The starting design is a 122-residue nanobody with no settled place on its target, a CdiI immunity protein domain-containing protein from Gammaproteobacteria. All the structures and binding outcomes here are computed, and none has been measured.

Target sequence: MKKRNGRLNGVMYALFHLRNLEDARANQYMYNIYDLFTQEFDATTQNETITTIELALESGNINQFCTLPGLPGSDEFKTEYLKIVLSHLKGAIA

Starting nanobody: QVQLQESGGGLVQAGGSLRLSCAVSGSISSFYFLGWYRQAPGKQREFVASISRNGNTYYRDSVKGRFTISRDNAKNTVYLQMNSLKPEDTAVYYCNALGPGTGPEDPDEDYWGQGTQVTVSS

In silico complex, binder last:
Amino acid sequence: MKKRNGRLNGVMYALFHLRNLEDARANQYMYNIYDLFTQEFDATTQNETITTIELALESGNINQFCTLPGLPGSDEFKTEYLKIVLSHLKGAIA
Amino acid sequence: QVQLQESGGGLVQAGGSLRLSCAVSGSISSFYFLGWYRQAPGKQREFVASISRNGNTYYRDSVKGRFTISRDNAKNTVYLQMNSLKPEDTAVYYCNALGPGTGPEDPDEDYWGQGTQVTVSS
């Protein structure tokens, strides 16, 4: 049975709108992710989001935690994106 | 178990309009994102539009200005108003919800409808 895990779908939605990693650093899309994380996620979801990003980066299996079809970007692009996101989200809960 | 059911598809001439609806069997106010995807034969499913719980909207560039996503929390329904339709918009359109699971065995995950066919003739 194929287990669907969309834990990172909310974080990864921004990739539909990014042309490059500088867009993620320039914060319009990072601000939307920051708002989702801080205003929509409860503390349990926040911690699980952080942990899931860390697991995805350690394992190299980013697609295990995202079920959005047609999401743009190579696995390398998605990896670098997630590193940027992780840094910002850890700062938000520090 | 959350269920999503699309309606409103059909055959329309280019330049025409259609309004898709997605009825959700639970409260839509709890989902982080509600959205629409589409898939044409032989192609990958692609993002069309989404709306966040806070009301922020996101669109695929090729539909921006022509399509409008909205929701009615009281009716637990998501809409996609599609104007100025083009033959390349022909696809099966799927409703999607991202949010917490609805039971003790369902972690955060996405839910999908069965799809509704939109055919735009030239």
């Amino acid at each position: 049975m194929k287990k669907r895990n969309g834990r990172l779908n909310g974080v990864m939605y921004a990739l539909f709108h990014l042309r490059n990693l500088e867009d993620a650093r320039a914060n319009q899309y990072m601000y939307n992710i920051y708002d989702l994380f801080t205003q929509e996620f409860d503390a349990t979801t926040q911690n699980e989001t952080i942990t899931t990003i860390e697991l995805a980066l350690e394992s190299g299996n980013i697609n295990q935690f995202c079920t959005l079809p047609g999401l743009p970007g190579s696995d390398e692009f998605k990896t670098e994106y997630l590193k940027i996101v992780l840094s910002h989200l850890k700062g938000a809960i520090a | 178990q959350v269920q999503l059911q699309e309606s409103g598809g059909g055959l329309v001439q280019a330049g025409g309009s259609l309004r898709l609806s997605c009825a959700v069997s639970g409260s839509i106010s709890s989902f982080y994102f509600l959205g629409w995807y589409r898939q044409a034969p032989g192609k990958q499913r692609e993002f069309v539009a989404s709306i966040s719980r806070n009301g922020n909207t996101y669109y695929r560039d090729s539909v921006k200005g022509r399509f409008t996503i909205s929701r009615d929390n009281a009716k637990n329904t998501v809409y996609l108003q599609m104007n100025s339709l083009k033959p390349e918009d022909t696809a099966v359109y799927y409703c999607n919800a991202l949010g917490p699971g609805t039971g003790p065995e369902d972690p955060d995950e996405d839910y999908w409808g069965q799809g509704t066919q939109v055919t735009v003739s030239s």

Numbering runs sequentially along each chain and follows no antibody scheme. Every replacement is in the nanobody, and the partners it touches are target residues. Each trial is built on, and compared with, the baseline, meaning the best design so far.

The first trial is Asp110Leu in CDR3, where the lack of a reliable pose leaves the aspartate with no contacts to assign. It ranks better and becomes the baseline. Leu110 rests against target Leu68, so exchanging a charge for a hydrocarbon side chain probably gives the loop a hydrophobic foothold.

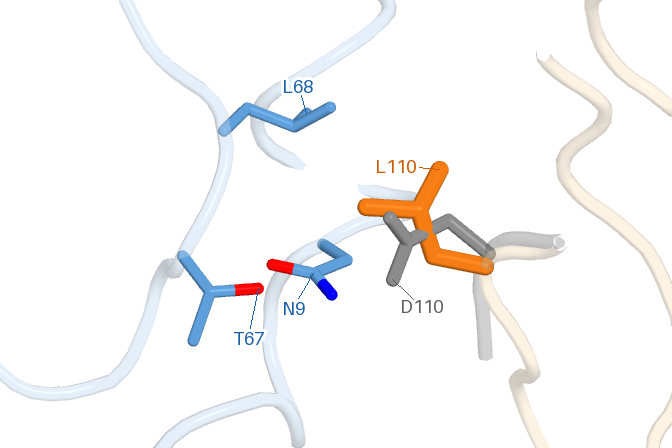
Asp110Leu near target Asn9, Thr67 and Leu68, with the old side chain gray, the new one orange and target residues blue. The close-ups each come from a single predicted structure, whose polar contacts are dashed; only those that persist from model to model count as bonds in the text.

Next come Ser52Thr in CDR2 and Asn96Ala in CDR3. Ser52 grazes target His17, and Asn96 hydrogen-bonds to target Tyr13. The pair ranks far worse and is dropped. The nanobody no longer docks convincingly, which leaves no contacts to show which replacement is responsible.

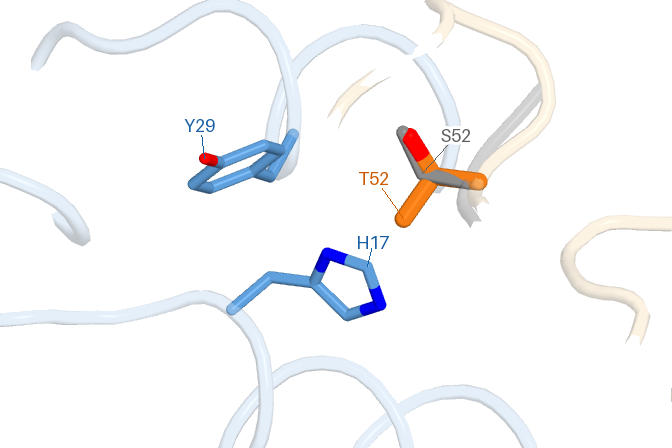
Ser52Thr overlaid on the earlier pose, near target His17 and Tyr29.

Tyr32His, Arg53Ser and Asn96Tyr change one residue in each CDR. Tyr32 leans on target Leu36, Arg53 brushes Asn32, and Asn96 has its bond to Tyr13. This set is predicted to destabilize the complex severely. Again there is no dependable pose, and the three effects cannot be separated.

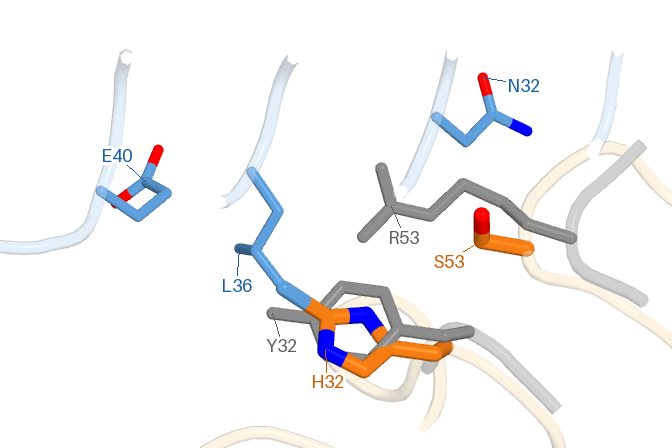
Tyr32His and Arg53Ser, with target Asn32, Leu36 and Glu40.

Asn56Asp alters a CDR2 residue in light contact with target His17 and Tyr29, while Pro107Ser alters a CDR3 residue lying against Phe41 and Thr45. The ranking is essentially unchanged, so the baseline stays. Asp56 skims target Asn32 and Ser107 meets Gly6. Nanobody Arg53 gains a salt bridge to Glu40, but Tyr37 loses its hydrogen bond to the Pro69 backbone, and such gains and losses may cancel.

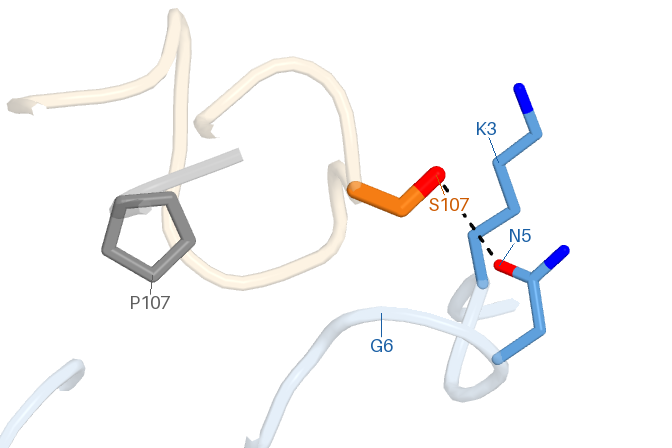
Pro107Ser overlaid on the new pose, beside target Lys3, Asn5 and Gly6.

The following trial combines Tyr58Phe, Asn96Ala and Asp108Trp. Tyr58 in CDR2 sits against target Phe16, Asn96 bonds to Tyr13, and Asp108 in CDR3 lightly touches Arg7, Leu36 and Phe41. The variant ranks about level and is not kept. In a shifted pose, Phe58 contacts His17, Gln28 and Tyr29, Trp108 covers Gly10, Leu36 and Phe41, and Ala96 has no lasting partner. The Asn96 bond therefore seems dispensable, at least with these companions.

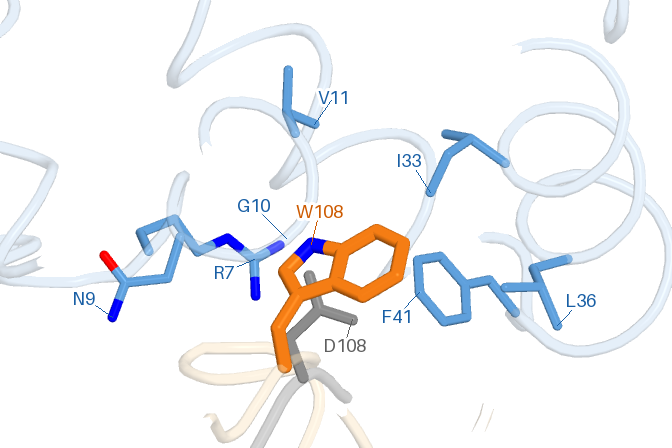
Asp108Trp among target Arg7, Asn9, Gly10, Val11, Ile33, Leu36 and Phe41.

Phe33Met and Gly35Val in CDR1 are tried with Asp108Ser. Phe33 lies across target Tyr13, Ala14 and His17, Gly35 just reaches Tyr13, and Asp108 has the same light contacts. The result ranks worse. The nanobody docks differently, with Met33 on target Asn32, Val35 out of contact and Ser108 bonded to the Gly10 backbone. Losing a flat ring against the Tyr13 helix is one plausible cost.

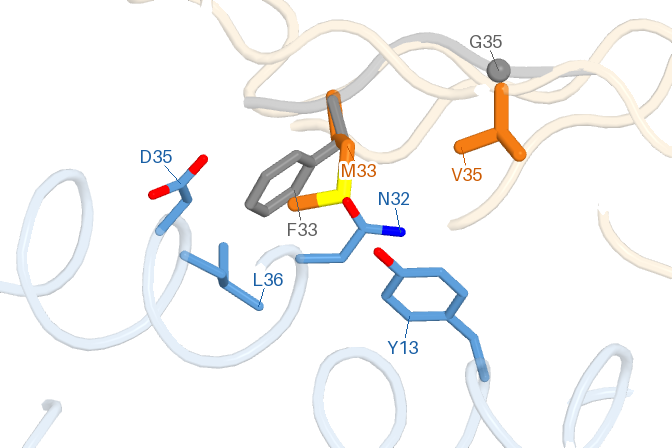
Phe33Met and Gly35Val overlaid on the new pose, with target Tyr13, Asn32, Asp35 and Leu36.

Ser52Gly, on its own, removes the side chain that grazes target His17. The predicted stability hardly moves, and the baseline stands. Gly52 brushes target Asn32, while nanobody Tyr37 reaches Phe16 and Arg53 pairs with Glu40. The serine apparently contributes little.

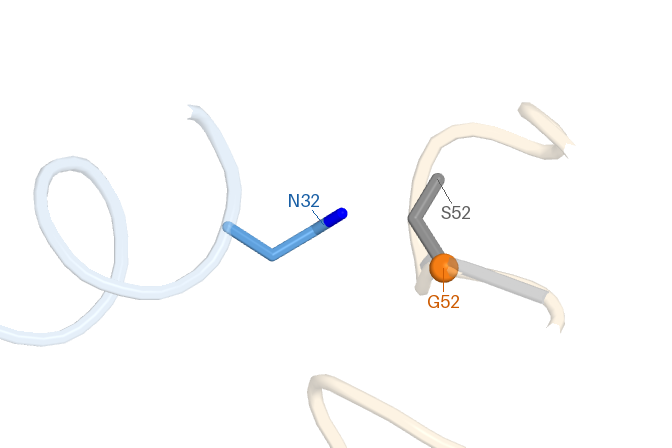
Ser52Gly overlaid on the new pose, next to target Asn32.

Ser52Phe changes that same lightly engaged serine, together with Pro100Phe at a CDR3 position with no regular partner. The pair is predicted to stabilize the complex, and both are carried forward. As the pose shifts, Phe52 settles against target Tyr13 and Asn32, while Phe100 still has no steady contact. Nanobody Phe47 joins in on Tyr13, Arg53 bridges to Glu40 and Asn56 bonds to Asn32, although Phe33 gives up Ala14 and His17. Gathering rings around Tyr13 likely helps by burying its broad face.

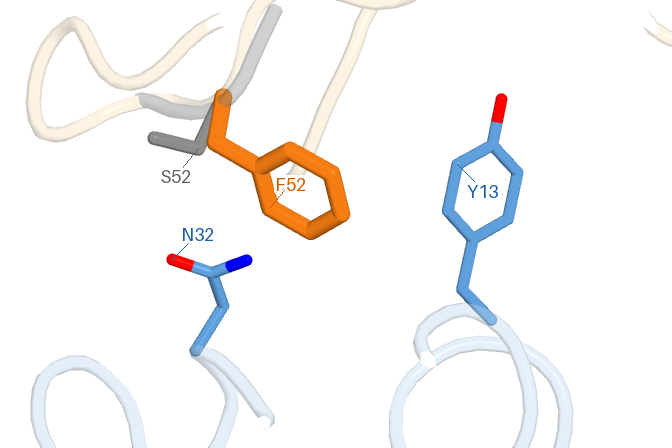
Ser52Phe overlaid on the new pose, with target Tyr13 and Asn32.

Phe33Tyr is then combined with two reversions, Phe52Ser and Phe100Pro. Phe33 and Phe52 both touch target Tyr13, Phe52 also touches Asn32, and Phe100 is unengaged. This ranks worse than the baseline. Tyr33 keeps its hold on Tyr13, but Ser52 and Pro100 have no partners, and the nanobody's Pro104 backbone loses a hydrogen bond to Arg7. The missing ring at 52 is a reasonable suspect.

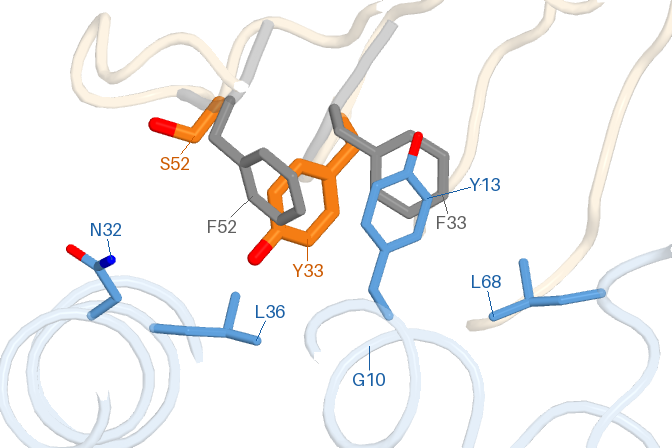
Phe33Tyr and Phe52Ser, with target Gly10, Tyr13, Asn32, Leu36 and Leu68.

Another trial joins Phe52Ser to Tyr58Leu and Pro104Val. Besides the Phe52 contacts, it involves Tyr58, which touches target His17 and hydrogen-bonds to Asn32, and Pro104 in CDR3, which touches Thr44 and bonds to Arg7 through its backbone. The combination is predicted to destabilize the complex. The pose moves, Ser52 only skims Asn32, Leu58 retains just His17, and Val104 disengages. Nanobody Phe47 also leaves Tyr13, so a thinner aromatic cluster may be the problem.

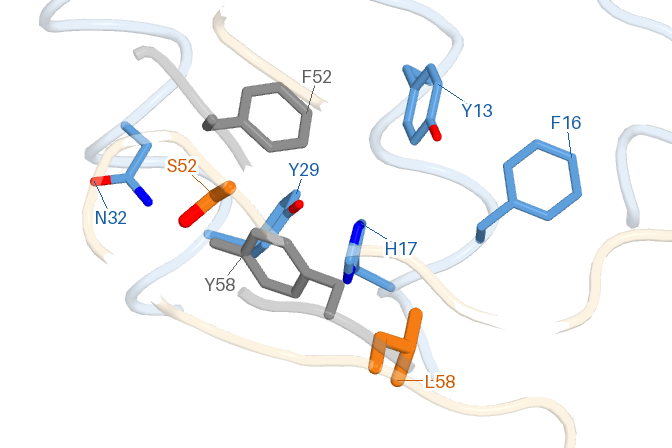
Tyr58Leu and Phe52Ser, with target Tyr13, Phe16, His17, Tyr29 and Asn32.

Tyr32Leu, Asn56His and Leu98Tyr come next. Tyr32 rests on target Leu36 and Phe41, Asn56 hydrogen-bonds to Asn32, and Leu98 in CDR3 lies against Asn9. The trio ranks better and forms the new baseline. In the adjusted pose, Leu32 keeps both hydrophobic partners, His56 lies against target Asn32, and Tyr98 contacts Gly6 and Asn9 while bonding to the Gly6 backbone. Nanobody Phe33 gains Asn9 and Leu68, and Phe52 trades Asn32 for Gly10. Glycines leave the target's backbone accessible, which may suit these rings, though no single replacement can claim the gain.

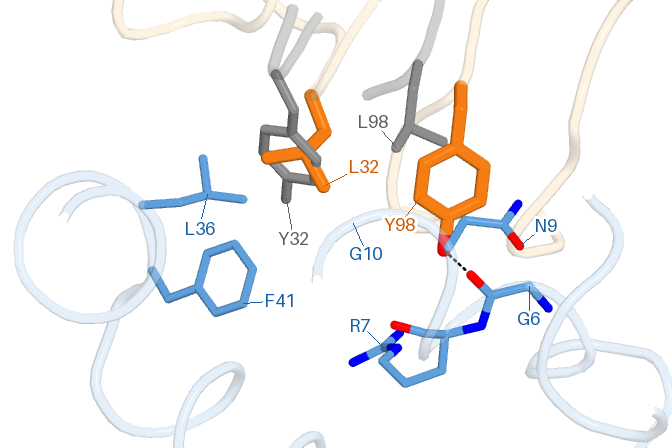
Tyr32Leu and Leu98Tyr, with target Gly6, Arg7, Asn9, Gly10, Leu36 and Phe41.

Thr57Ile in CDR2 and Thr102Gly in CDR3 affect residues with no steady partner, and the accompanying Pro107Asp affects one that touches target Lys3. Together they are predicted to stabilize the complex, and all three are kept. None of the new residues makes a lasting contact, although nanobody Asn54 gains a hydrogen bond to Gln39. The contacts explain little here. A change in loop shape, or attraction between Asp107 and the target's basic N-terminus, is possible.

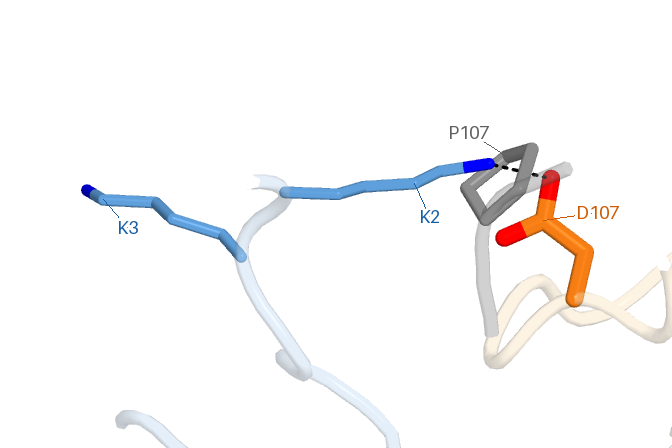
Pro107Asp near target Lys2 and Lys3.

Tyr98Arg, Asp106Glu and Asp107Leu all fall in CDR3. Tyr98 holds target Gly6 and Asn9, Asp106 brushes Arg4, and Asp107 is free. The variant ranks worse and is set aside. Arg98 bonds to the backbone of Gly6 and Arg7 but lacks the ring's packing, neither Glu106 nor Leu107 engages, and nanobody Phe100 loses Thr45. Making the loop more positive beside a basic stretch of target may also hurt.

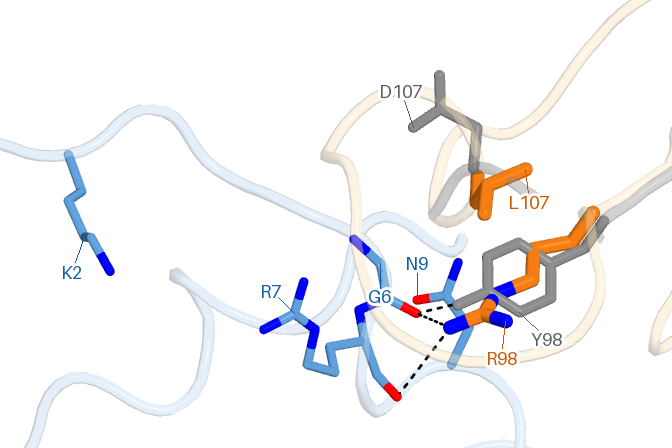
Tyr98Arg and Asp107Leu, with target Lys2, Gly6, Arg7 and Asn9.

Leu32Phe, Tyr98Thr and Phe100Trp are tested together. Leu32 sits on target Leu36 and Phe41, Tyr98 on Gly6 and Asn9, and Phe100, in the current baseline, on Arg7, Phe41 and Thr45. A large destabilization is predicted. Phe32 keeps the same partners, and Trp100 reaches Gly10, Val11, Phe41 and Thr49, with hydrogen bonds to Gly10 and Thr49. However, Thr98 makes only glancing contact, and the shifted pose breaks the bond from nanobody Tyr37 to Pro69. One well-connected residue seems unable to pay for disruption elsewhere.

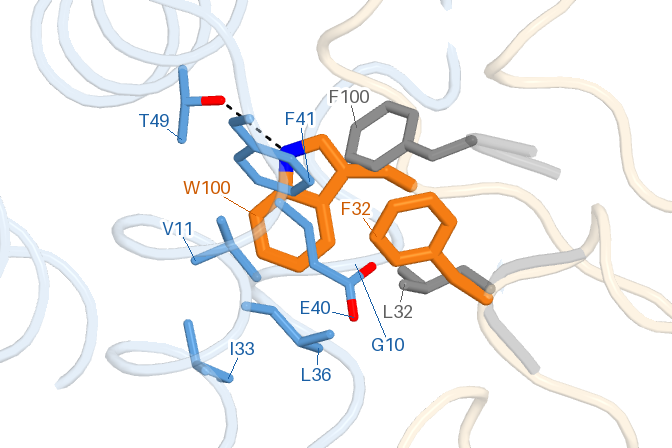
Phe100Trp and Leu32Phe overlaid on the new pose, with target Gly10, Val11, Leu36, Phe41 and Thr49.

With Leu32Trp and Asn54His, the residues replaced are the leucine on target Leu36 and Phe41 and the CDR2 asparagine that bonds to Gln39 and touches Glu40. The design ranks far worse. Trp32 adds Glu40 to its contacts, but His54 moves to Asp35 without the Gln39 bond. Nanobody Phe33 loses Asn9 and Leu68, and Tyr37 loses its Pro69 bond. The extra bulk may push the nanobody out of register.

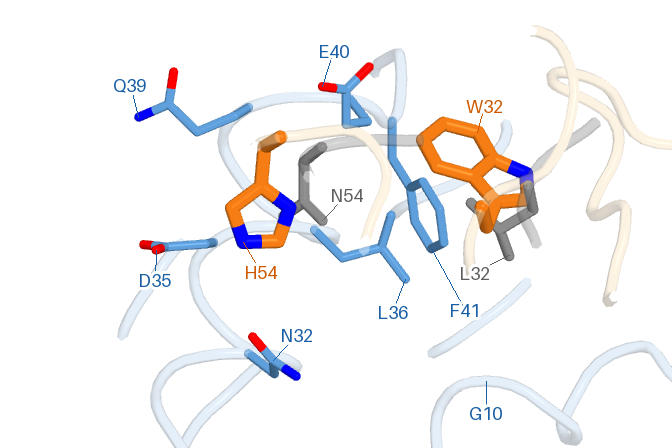
Leu32Trp and Asn54His, with target Asp35, Leu36, Gln39, Glu40 and Phe41.

Arg53Tyr, Phe100Gln and Asp108Gln follow. Arg53 forms a salt bridge with target Glu40 and bonds to its backbone, Phe100 covers Arg7, Phe41 and Thr45, and Asp108 bridges to Arg7 while touching Arg4 and Gly6. The set is predicted to destabilize the complex sharply. In a displaced pose, Tyr53 merely rests on Glu40 and both glutamines make only faint contacts. Two charge pairs and a hydrophobic patch vanish together, and each could contribute.

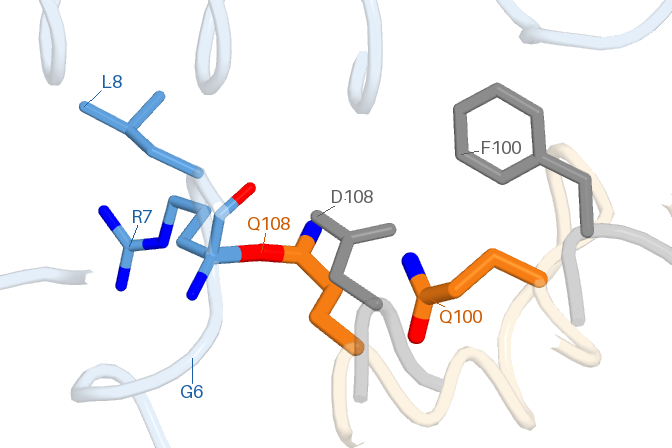
Asp108Gln and Phe100Gln overlaid on the new pose, with target Gly6, Arg7 and Leu8.

Arg53Phe alone changes the residue paired with target Glu40. It ranks far worse. Phe53 ends up against Asp35, and as the pose slides, nanobody Leu32 loses Phe41 and Phe33 loses Asn9 and Leu68. This trial isolates the arginine, whose charge and hydrogen bonding, neither available from phenylalanine, appear to hold this pose in place.

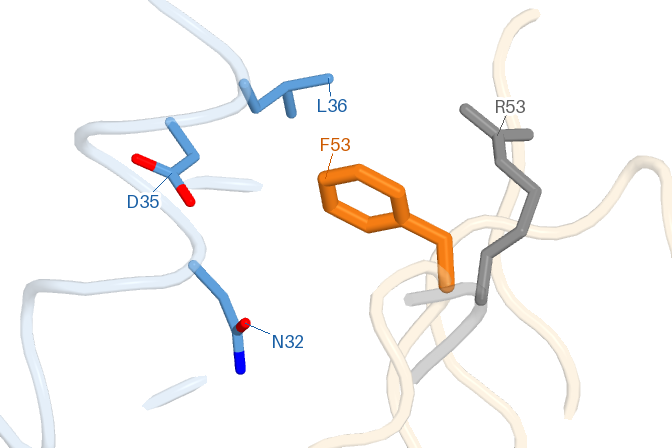
Arg53Phe overlaid on the new pose, with target Asn32, Asp35 and Leu36.

Arg53His is combined with Tyr98Phe and Phe100Tyr. The old residues hold, respectively, target Glu40, the Gly6 and Asn9 pair, and the patch of Arg7, Phe41 and Thr45. The ranking is worse. Both rings keep their packing partners, but Phe98 has no hydroxyl for the Gly6 backbone, His53 scarcely reaches Glu40, and nanobody Asn54 loses its Gln39 bond. The lost polar links are the likeliest cause.

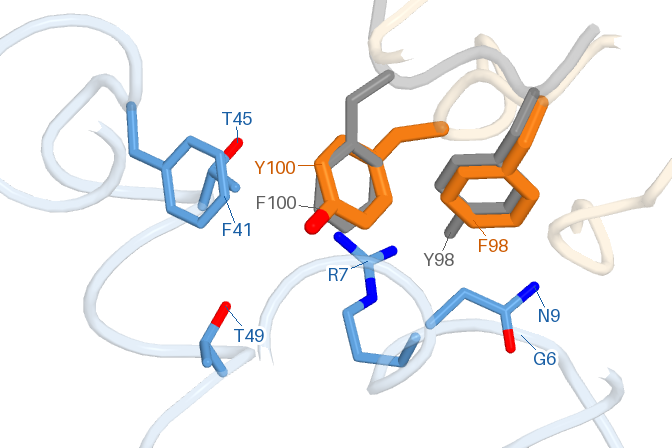
Phe100Tyr and Tyr98Phe, with target Gly6, Arg7, Asn9, Phe41, Thr45 and Thr49.

Phe52Leu, Phe100Glu and Asp107Gln replace a ring touching target Gly10, Tyr13 and Leu36, the ring on Arg7, Phe41 and Thr45, and an unpaired aspartate. The complex is predicted to be much less stable. The pose shifts, Leu52 only skims Tyr29 and Asn32, Glu100 finds no partner, and Gln107 brushes Arg4. Nanobody Phe47 also leaves Tyr13. Removing two rings probably strips away too much hydrophobic contact.

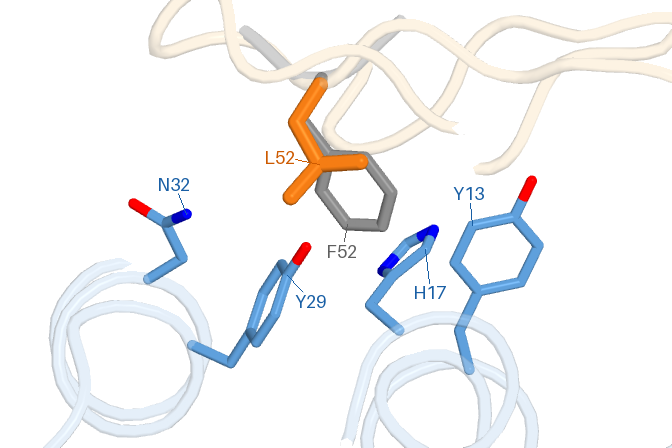
Phe52Leu overlaid on the new pose, with target Tyr13, His17, Tyr29 and Asn32.

The best design overall is the baseline that carries Tyr32Leu, Ser52Phe, Asn56His, Thr57Ile, Leu98Tyr, Pro100Phe, Thr102Gly, Pro107Asp and Asp110Leu. It ranks far better than the start and has a confidently predicted interface, although Leu110 is no longer among its main contacts.

Final nanobody: QVQLQESGGGLVQAGGSLRLSCAVSGSISSFLFLGWYRQAPGKQREFVASIFRNGHIYYRDSVKGRFTISRDNAKNTVYLQMNSLKPEDTAVYYCNAYGFGGGPEDDDELYWGQGTQVTVSS

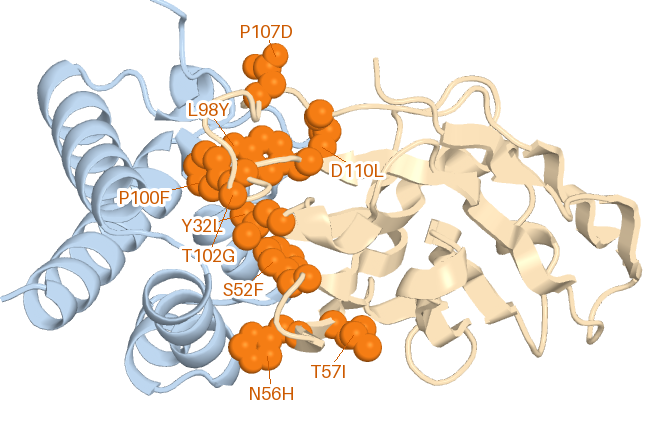
The final complex, with the target pale blue, the nanobody pale orange and side chains that differ from the start as orange spheres.

For this target, the predictions favor an aromatic core around its Tyr13, supplied by nanobody Phe33, Phe47, Phe52 and Tyr58. They also favor hydrophobic cover for target Leu36 and Phe41, with a modest leucine at nanobody position 32 and a ring at 100. Polar links surround this core. Arg53 pairs with target Glu40 and is the best-supported single requirement, Asp108 pairs with Arg7, Asn54 bonds to Gln39, and Tyr98 and framework Tyr37 bond to the backbone at Gly6 and Pro69.

The changes to avoid are removing the positive charge at nanobody position 53, giving up the rings at 52, 98 or 100, and putting tryptophan at 32 or 100. Apart from Arg53, these warnings rest on combined replacements and are less certain. Extra contacts at one residue are of little predicted value when they come with a pose that loses these anchors.